Substitutions in a minibinder against the 4Fe-4S-binding domain of NfuA

The target was the 4Fe-4S-binding domain of the Fe-S cluster biogenesis protein NfuA from Tissierellia incertae sedis.

Target sequence: MEEKILQIIEEIINPKLLEHDGWIEFDKIVDNKLCIKFRGACSGCGANQATLDDIIKPEILNGVEEITDVLIADYVSEELIDLARSILGGKK

Starting binder sequence: SSIREQAIRIATEYVEKAKKLDTSKAVQAVILEMLKKFARLHDKAKTDEEMEIVREELRIALRRIANNLKPDMEILRITLLEIAQ

The predicted pose of the binder on its target:
């Protein structure tokens, strides 16, 4: 499953996005949903939802039956995580 | 006021603020401010019992925020619940 996802990203999705100076990276799979990160010129722009809906989702959802949705990774700030861990003492 | 009362007051304020927000970025900013206040409270704690009170009240607050997030904030929800273990 993950190997097929990576193949689709590198061989189909990223070649299309590189024409516009962008690419995506695999982040994780959560609850049968693929989380991806936008990189390059598209990493912070509002067009990312259209790219997700029109390019990324069709290729992933058609190519990997086990995946039910594709999400833009909800970036959780390292500062938030680090501060919470410093109080809670959590190394888990 | 006791360290528990101070922790509950902080948690109540910030849980209510987080409920009103529509984006993950906005919710994270509110959580970060809450964490800064909990960090100061944790620094004031003088005993292991007081430190554990602060930690437990923070876990409760994080779970309350996570459980009230909109469905499109799944990664944030999972992260908060993992931290709050």

All structures and effects on binding were computed, and none was measured.

In step 1, given Lys36 to Arg in binder helix 2, the model expected unaltered binding. The lysine had only grazed target Glu79 and Leu83, whereas the longer arginine formed a salt bridge with Glu79. Exposed charge pairs compete with water, which may explain why this one earned nothing. The starting design remained the parent sequence.

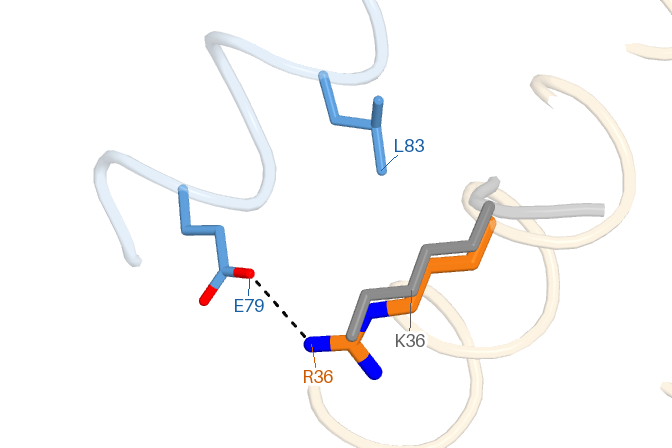
Lys36 to Arg near target Glu79 and Leu83, with the old side chain gray, the new one orange and target residues blue. Only one of the repeated predictions is pictured each time, with dashes for its possible hydrogen bonds; the description keeps to bonds found in a majority of the models.

Step 2 combined Gln28 to Met and Leu32 to Tyr in helix 2, and predicted binding was inferior to that of the parent sequence. Gln28 had hydrogen-bonded to the backbone of target Tyr75 and Ser77. Methionine lay against target Tyr75, Val76 and Leu80 but lost those bonds. Tyr32 extended the leucine's contact with target Glu79 to Leu80 and Leu83. The added packing probably could not repay the lost hydrogen bonds, although neither substitution was tested alone. Both were dropped.

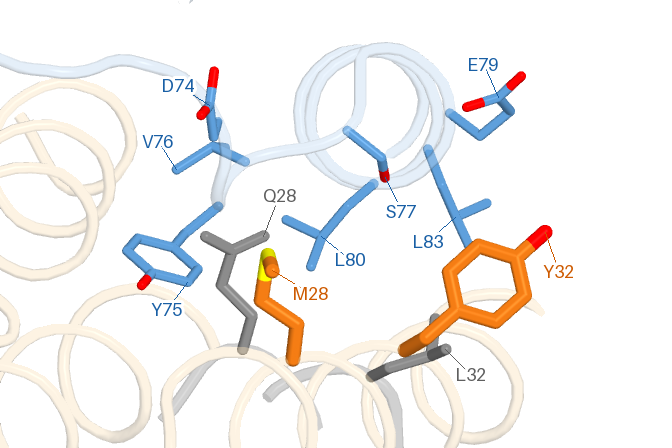
Gln28 to Met and Leu32 to Tyr beside target Tyr75, Val76, Ser77, Glu79, Leu80 and Leu83.

Step 3 tried Arg55 to Lys in helix 3 with Ile78 to Asp in helix 4; binding held steady, per the model. Lys55 still rested on target Leu88 but lacked the arginine's hydrogen bond to the backbone of target Ile87, suggesting that this bond mattered little. In this pose, neither residue at binder position 78 had a lasting contact with the target. The parent sequence stood.

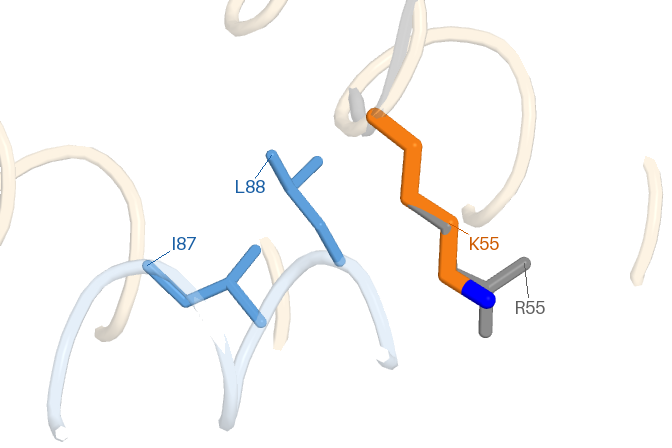
Arg55 to Lys near target Ile87 and Leu88, with the old binder laid onto the new pose.

With Phe38 to Ile in helix 2 and Arg59 to Lys in helix 3, step 4 left expected binding about the same. Ile38 settled against target Ile87, which the phenylalanine had only brushed, and Lys59 met target Leu88 as the arginine had, presumably through its aliphatic stem. Binder Ile75 also picked up target Leu71. These modest adjustments were not retained.

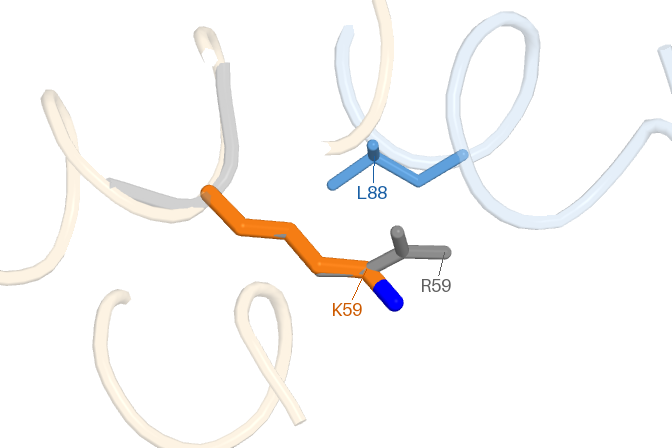
Arg59 to Lys beside target Leu88, with the old binder laid onto the new pose.

The step 5 variant, Met51 to Phe in helix 3 with Ile75 to Tyr in helix 4, was set against the parent sequence, and its computed binding was superior. Ile75 had rested on target Asp74. The tyrosine spread across target Lys28, Cys35, Ala73, Asp74 and Val76 and hydrogen-bonded to Asp27. A broad ring tipped with a hydroxyl suits this partly polar surface of strands and loop. Position 51 had no persistent target contact before or after, so the tyrosine was the likelier cause, though it was not isolated.

Contacts shifted elsewhere too. Binder Glu74 reached target Leu71 but came near the like-charged Asp69, and binder Arg77 approached target Lys33. Binder Arg55 lost its backbone hydrogen bond, while Thr79 and Ile83 came away from target Ile81 and Ala84, respectively. The variant became the parent sequence.

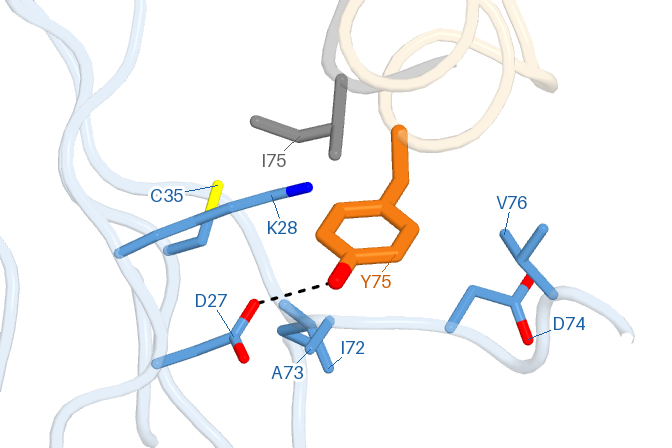
Ile75 to Tyr among target Asp27, Lys28, Cys35, Ala73, Asp74 and Val76.

Step 6 tried Asp22 to Glu in a loop with Phe38 to Met in helix 2; modelled binding stayed level. Position 22 remained clear of the target, and methionine skimmed target Ile87 as lightly as phenylalanine had. Binder Lys36 formed a salt bridge with target Glu79, which, as in step 1, brought no evident benefit. Neither substitution was kept.

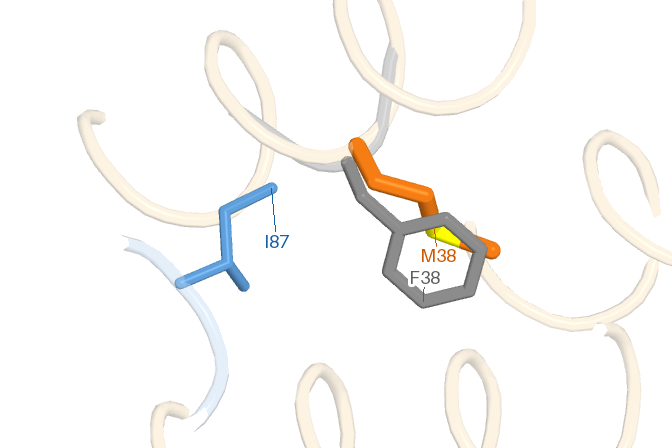
Phe38 to Met near target Ile87.

Given Arg55 to Gln and Glu57 to Tyr, both in helix 3, the model expected no real change in step 7. Glutamine kept the contact with target Leu88 and restored the hydrogen bond to the Ile87 backbone, while position 57 stayed out of the interface. Binder Glu82 gained a salt bridge with target Arg85, and binder Glu74 moved away from target Asp69. Position 55 thus seemed tolerant of different long polar side chains. The parent sequence was unchanged.

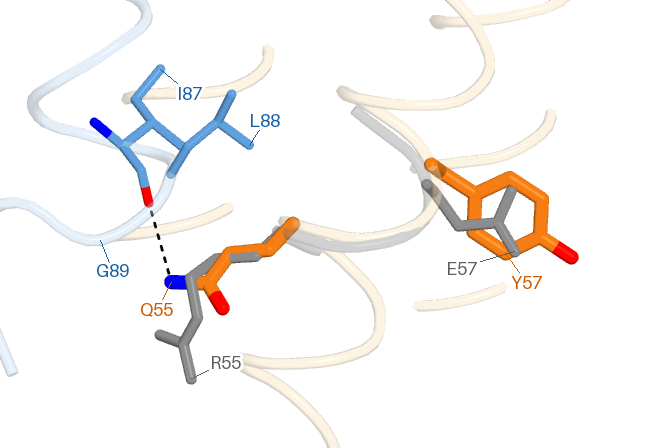
Arg55 to Gln and Glu57 to Tyr, with target Ile87, Leu88 and Gly89.

Step 8 paired Thr12 to Asp in helix 1 with Glu57 to Tyr in helix 3, and predicted binding was indistinguishable from that of the parent sequence. Neither position engaged the target steadily before or after, which probably explains why the altered charges made no difference. The pair was set aside.

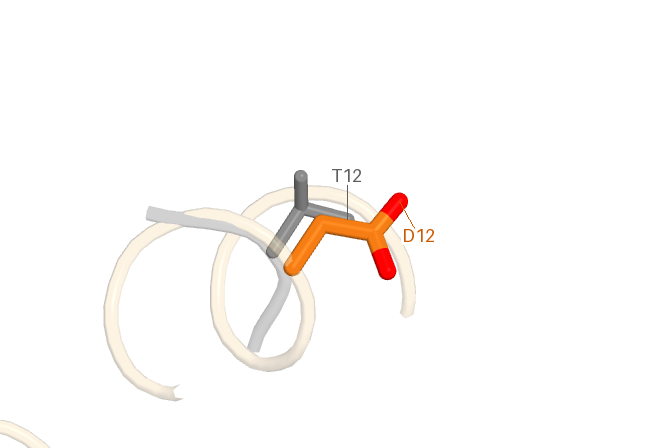
Thr12 to Asp, with no target residue close enough to be drawn.

Step 9 tried Glu82 to Gln in helix 4; binding held, per the model. The glutamate had formed a salt bridge with target Lys28 and leaned on Val30. The similarly shaped glutamine kept Val30 and traded the bridge for a hydrogen bond to target Arg85, while binder Glu74 again left target Asp69. The exchange appeared roughly even, and Glu82 stayed.

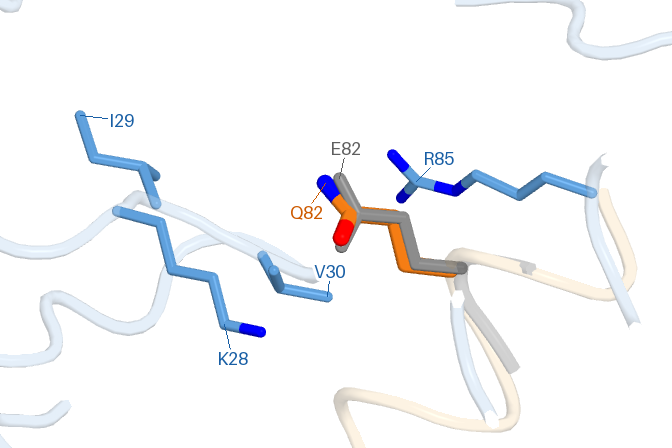
Glu82 to Gln near target Lys28, Val30 and Arg85.

Given Leu32 to Val and Leu35 to Ile in helix 2, expected binding in step 10 was much as before. Val32 kept target Glu79 and added Leu80, and Ile35 covered target Leu80, Leu83 and Ala84 as the leucine had. Binder Lys36 engaged target Glu79 and Leu83, and binder Arg55 gained a contact with target Ile87 as Ala39 lost one. The target's helix seemed to accept either set of aliphatic shapes. Neither substitution was carried forward.

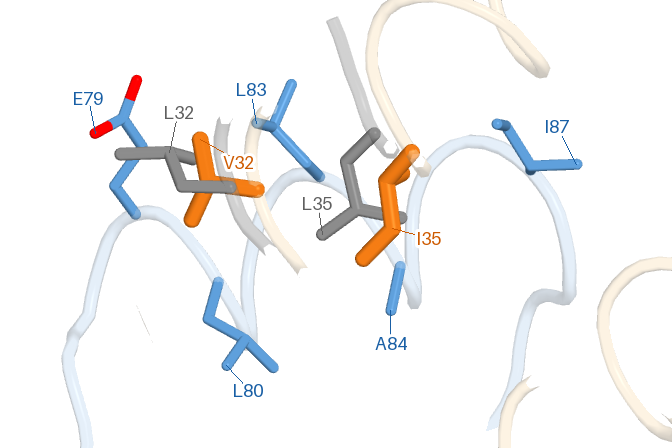
Leu32 to Val and Leu35 to Ile facing target Glu79, Leu80, Leu83, Ala84 and Ile87.

The step 11 variant, Leu35 to Ala with His42 to Val in helix 2, was comparable to the parent sequence in computed binding. Alanine retained target Leu83 but gave up Leu80 and Ala84, and Val42 scarcely reached target Ile87, on which the histidine had rested. Elsewhere, binder Lys36 met target Leu83, binder Glu82 and Ile83 engaged target Arg85, and binder Glu74 left target Asp69. Either these shifts compensated or the bulk at positions 35 and 42 had contributed little. The parent sequence was retained.

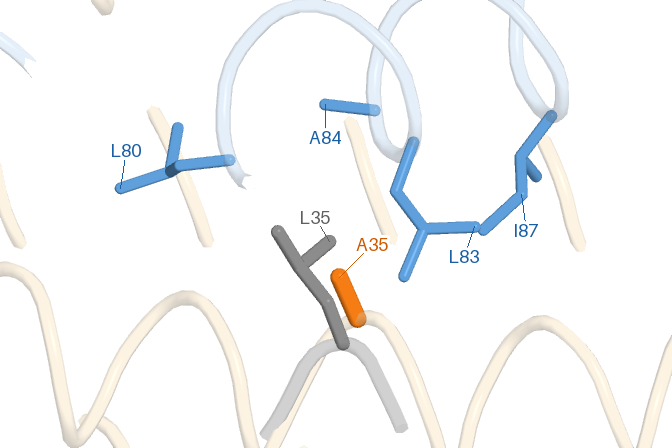
Leu35 to Ala opposite target Leu80, Leu83, Ala84 and Ile87.

Step 12 tried Arg59 to Leu in helix 3 with Thr79 to Pro in helix 4; binding dropped, per the model. Leu59 preserved the contact with target Leu88. Pro79 still touched target Val76 but lost the threonine's hydrogen bond to target Lys28. Nearby, binder Tyr75 lost its bond to target Asp27, and binder Glu74 lost its salt bridge with target Lys33 along with its proximity to Asp69. Proline lacks a backbone amide hydrogen and tends to distort helices, so it plausibly unsettled helix 4, though Leu59 could not be excluded as a cause. Both were discarded.

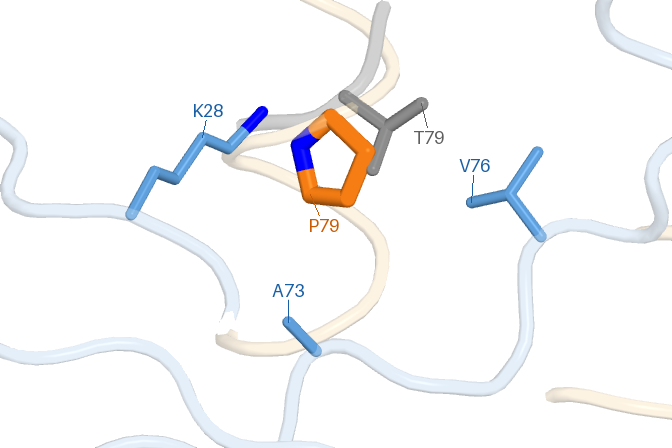
Thr79 to Pro near target Lys28, Ala73 and Val76.

Given Lys36 to Asn in helix 2, the model expected unaltered binding in step 13. The shorter, neutral side chain lost the faint contact with target Glu79 and only brushed Leu83, and binder Glu74 drew away from target Asp69. Together with step 1, this suggested that charge at position 36 counted for little. Lys36 remained.

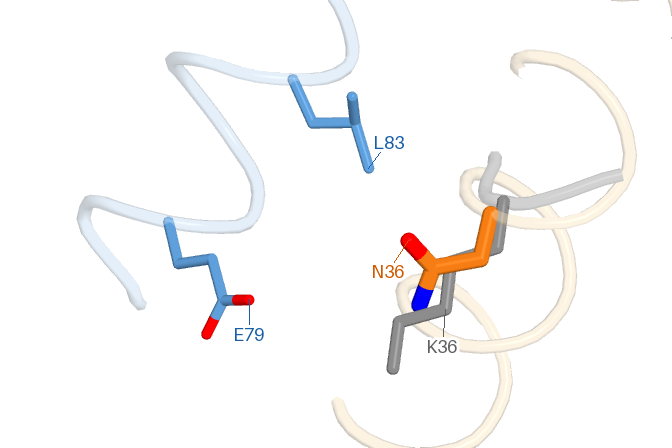
Lys36 to Asn near target Glu79 and Leu83.

In step 14, Ile78 to Leu in helix 4 gave predicted binding superior to that of the parent sequence. Unlike in step 3, Ile78 had by now been resting on target Val30. Leucine, which branches farther from the backbone, also reached target Lys33 and Leu71, and probably filled this nonpolar patch on the strands more fully. It also favors helices more than isoleucine does. Binder Glu82 bridged to target Arg85 and binder Glu74 left target Asp69, but both shifts had occurred earlier without benefit. Leu78 joined the parent sequence.

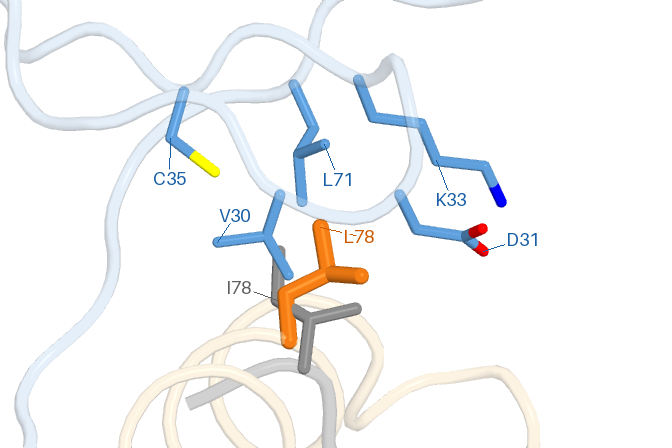
Ile78 to Leu among target Val30, Asp31, Lys33, Cys35 and Leu71.

Step 15 tried Leu35 to Ser in helix 2 with Leu81 to Ile in helix 4; binding rose, per the model. Ile81 sat against target Val30, which the leucine had hardly reached. Serine, like alanine earlier, kept target Leu83 and gave up Leu80 and Ala84, while binder Lys36 gained contact with Leu83 and a salt bridge with target Glu79. Closer coverage of Val30 was a plausible explanation, but the substitutions were not separated, and the serine's own contacts suggested no advantage. Both entered the parent sequence.

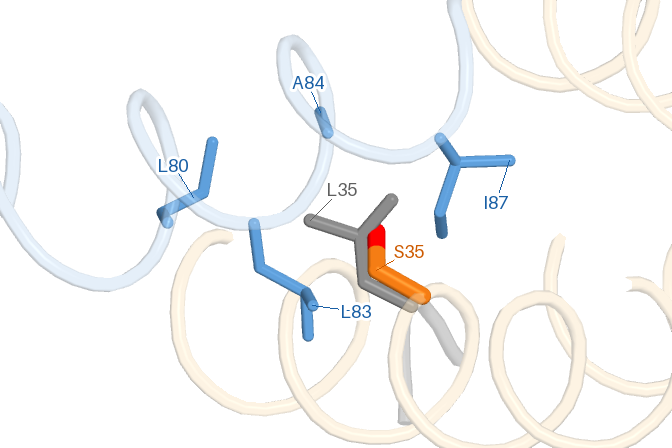
Leu35 to Ser opposite target Leu80, Leu83, Ala84 and Ile87.

Given Arg77 to Ser in helix 4, expected binding in step 16 was essentially unchanged. The arginine had formed a salt bridge with target Asp31 while lying near the positive Lys33. Serine held no stable contact, so an attraction and a repulsion vanished together and may have cancelled. Binder Glu74 moved back toward target Asp69. Arg77 was kept.

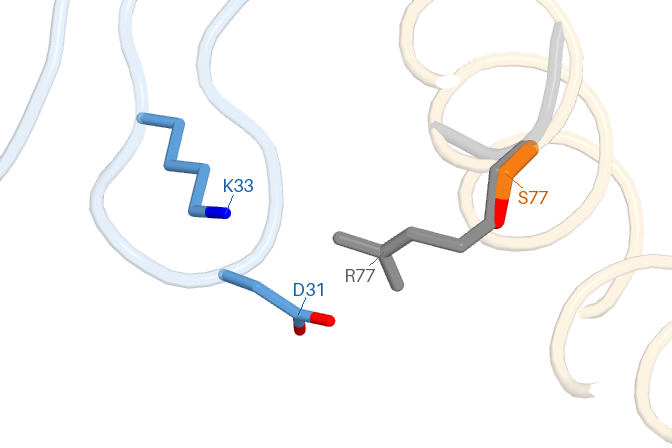
Arg77 to Ser near target Asp31 and Lys33.

In step 17, Leu78 to Thr in helix 4 was set against the parent sequence, and its computed binding was far inferior. Threonine held on to target Val30 but lost Lys33 and Leu71. It branches close to the backbone like isoleucine, but is smaller and polar, so it probably left the nonpolar patch poorly covered. The substitution was rejected.

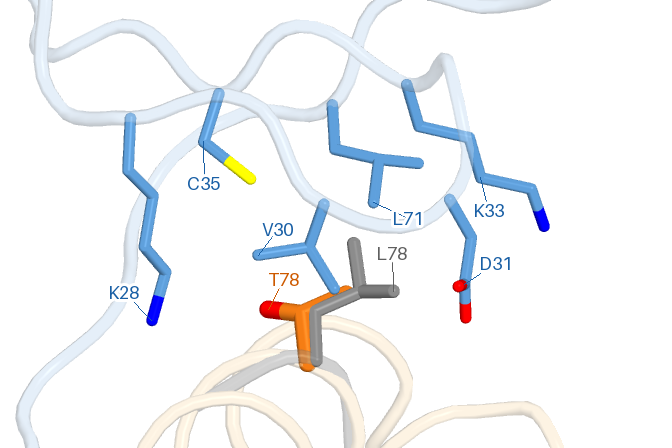
Leu78 to Thr among target Val30, Lys33, Cys35 and Leu71.

The best design overall came from step 15 and carried Leu35 to Ser, Met51 to Phe, Ile75 to Tyr, Ile78 to Leu and Leu81 to Ile. Its predicted binding was far better than that of the starting design, and its interface was modelled with confidence.

Final binder sequence: SSIREQAIRIATEYVEKAKKLDTSKAVQAVILEMSKKFARLHDKAKTDEEFEIVREELRIALRRIANNLKPDMEYLRLTLIEIAQ

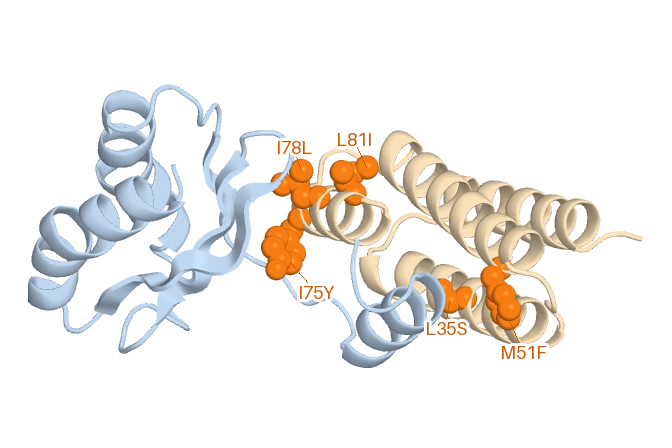
The whole final complex, with the target pale blue, the binder pale orange and the side chains that differ from the start as orange spheres.

Overall, the predictions favored a binder whose helix 4 fitted closely against the target's strands and adjoining loop. The clearest preference was for leucine at binder position 78, spanning target Val30, Lys33 and Leu71. With less certainty, since each arrived with another substitution, they favored tyrosine at binder position 75, reaching target Asp27, and isoleucine at 81, against target Val30. Binder Gln28 and Thr79 appeared worth preserving for their hydrogen bonds to the target's loop backbone and Lys28, respectively.

Binder helices 2 and 3 covered target Leu80, Leu83, Ile87 and Leu88 with more latitude, and position 35 accepted both small and larger aliphatic side chains as well as serine. Changing the exposed charges at binder positions 36, 77 and 82 made little predicted difference. The choices to avoid were a short polar residue at 78 once it faced the nonpolar patch and, on the evidence of paired substitutions, proline within helix 4 and trading the hydrogen bonds of Gln28 for extra packing.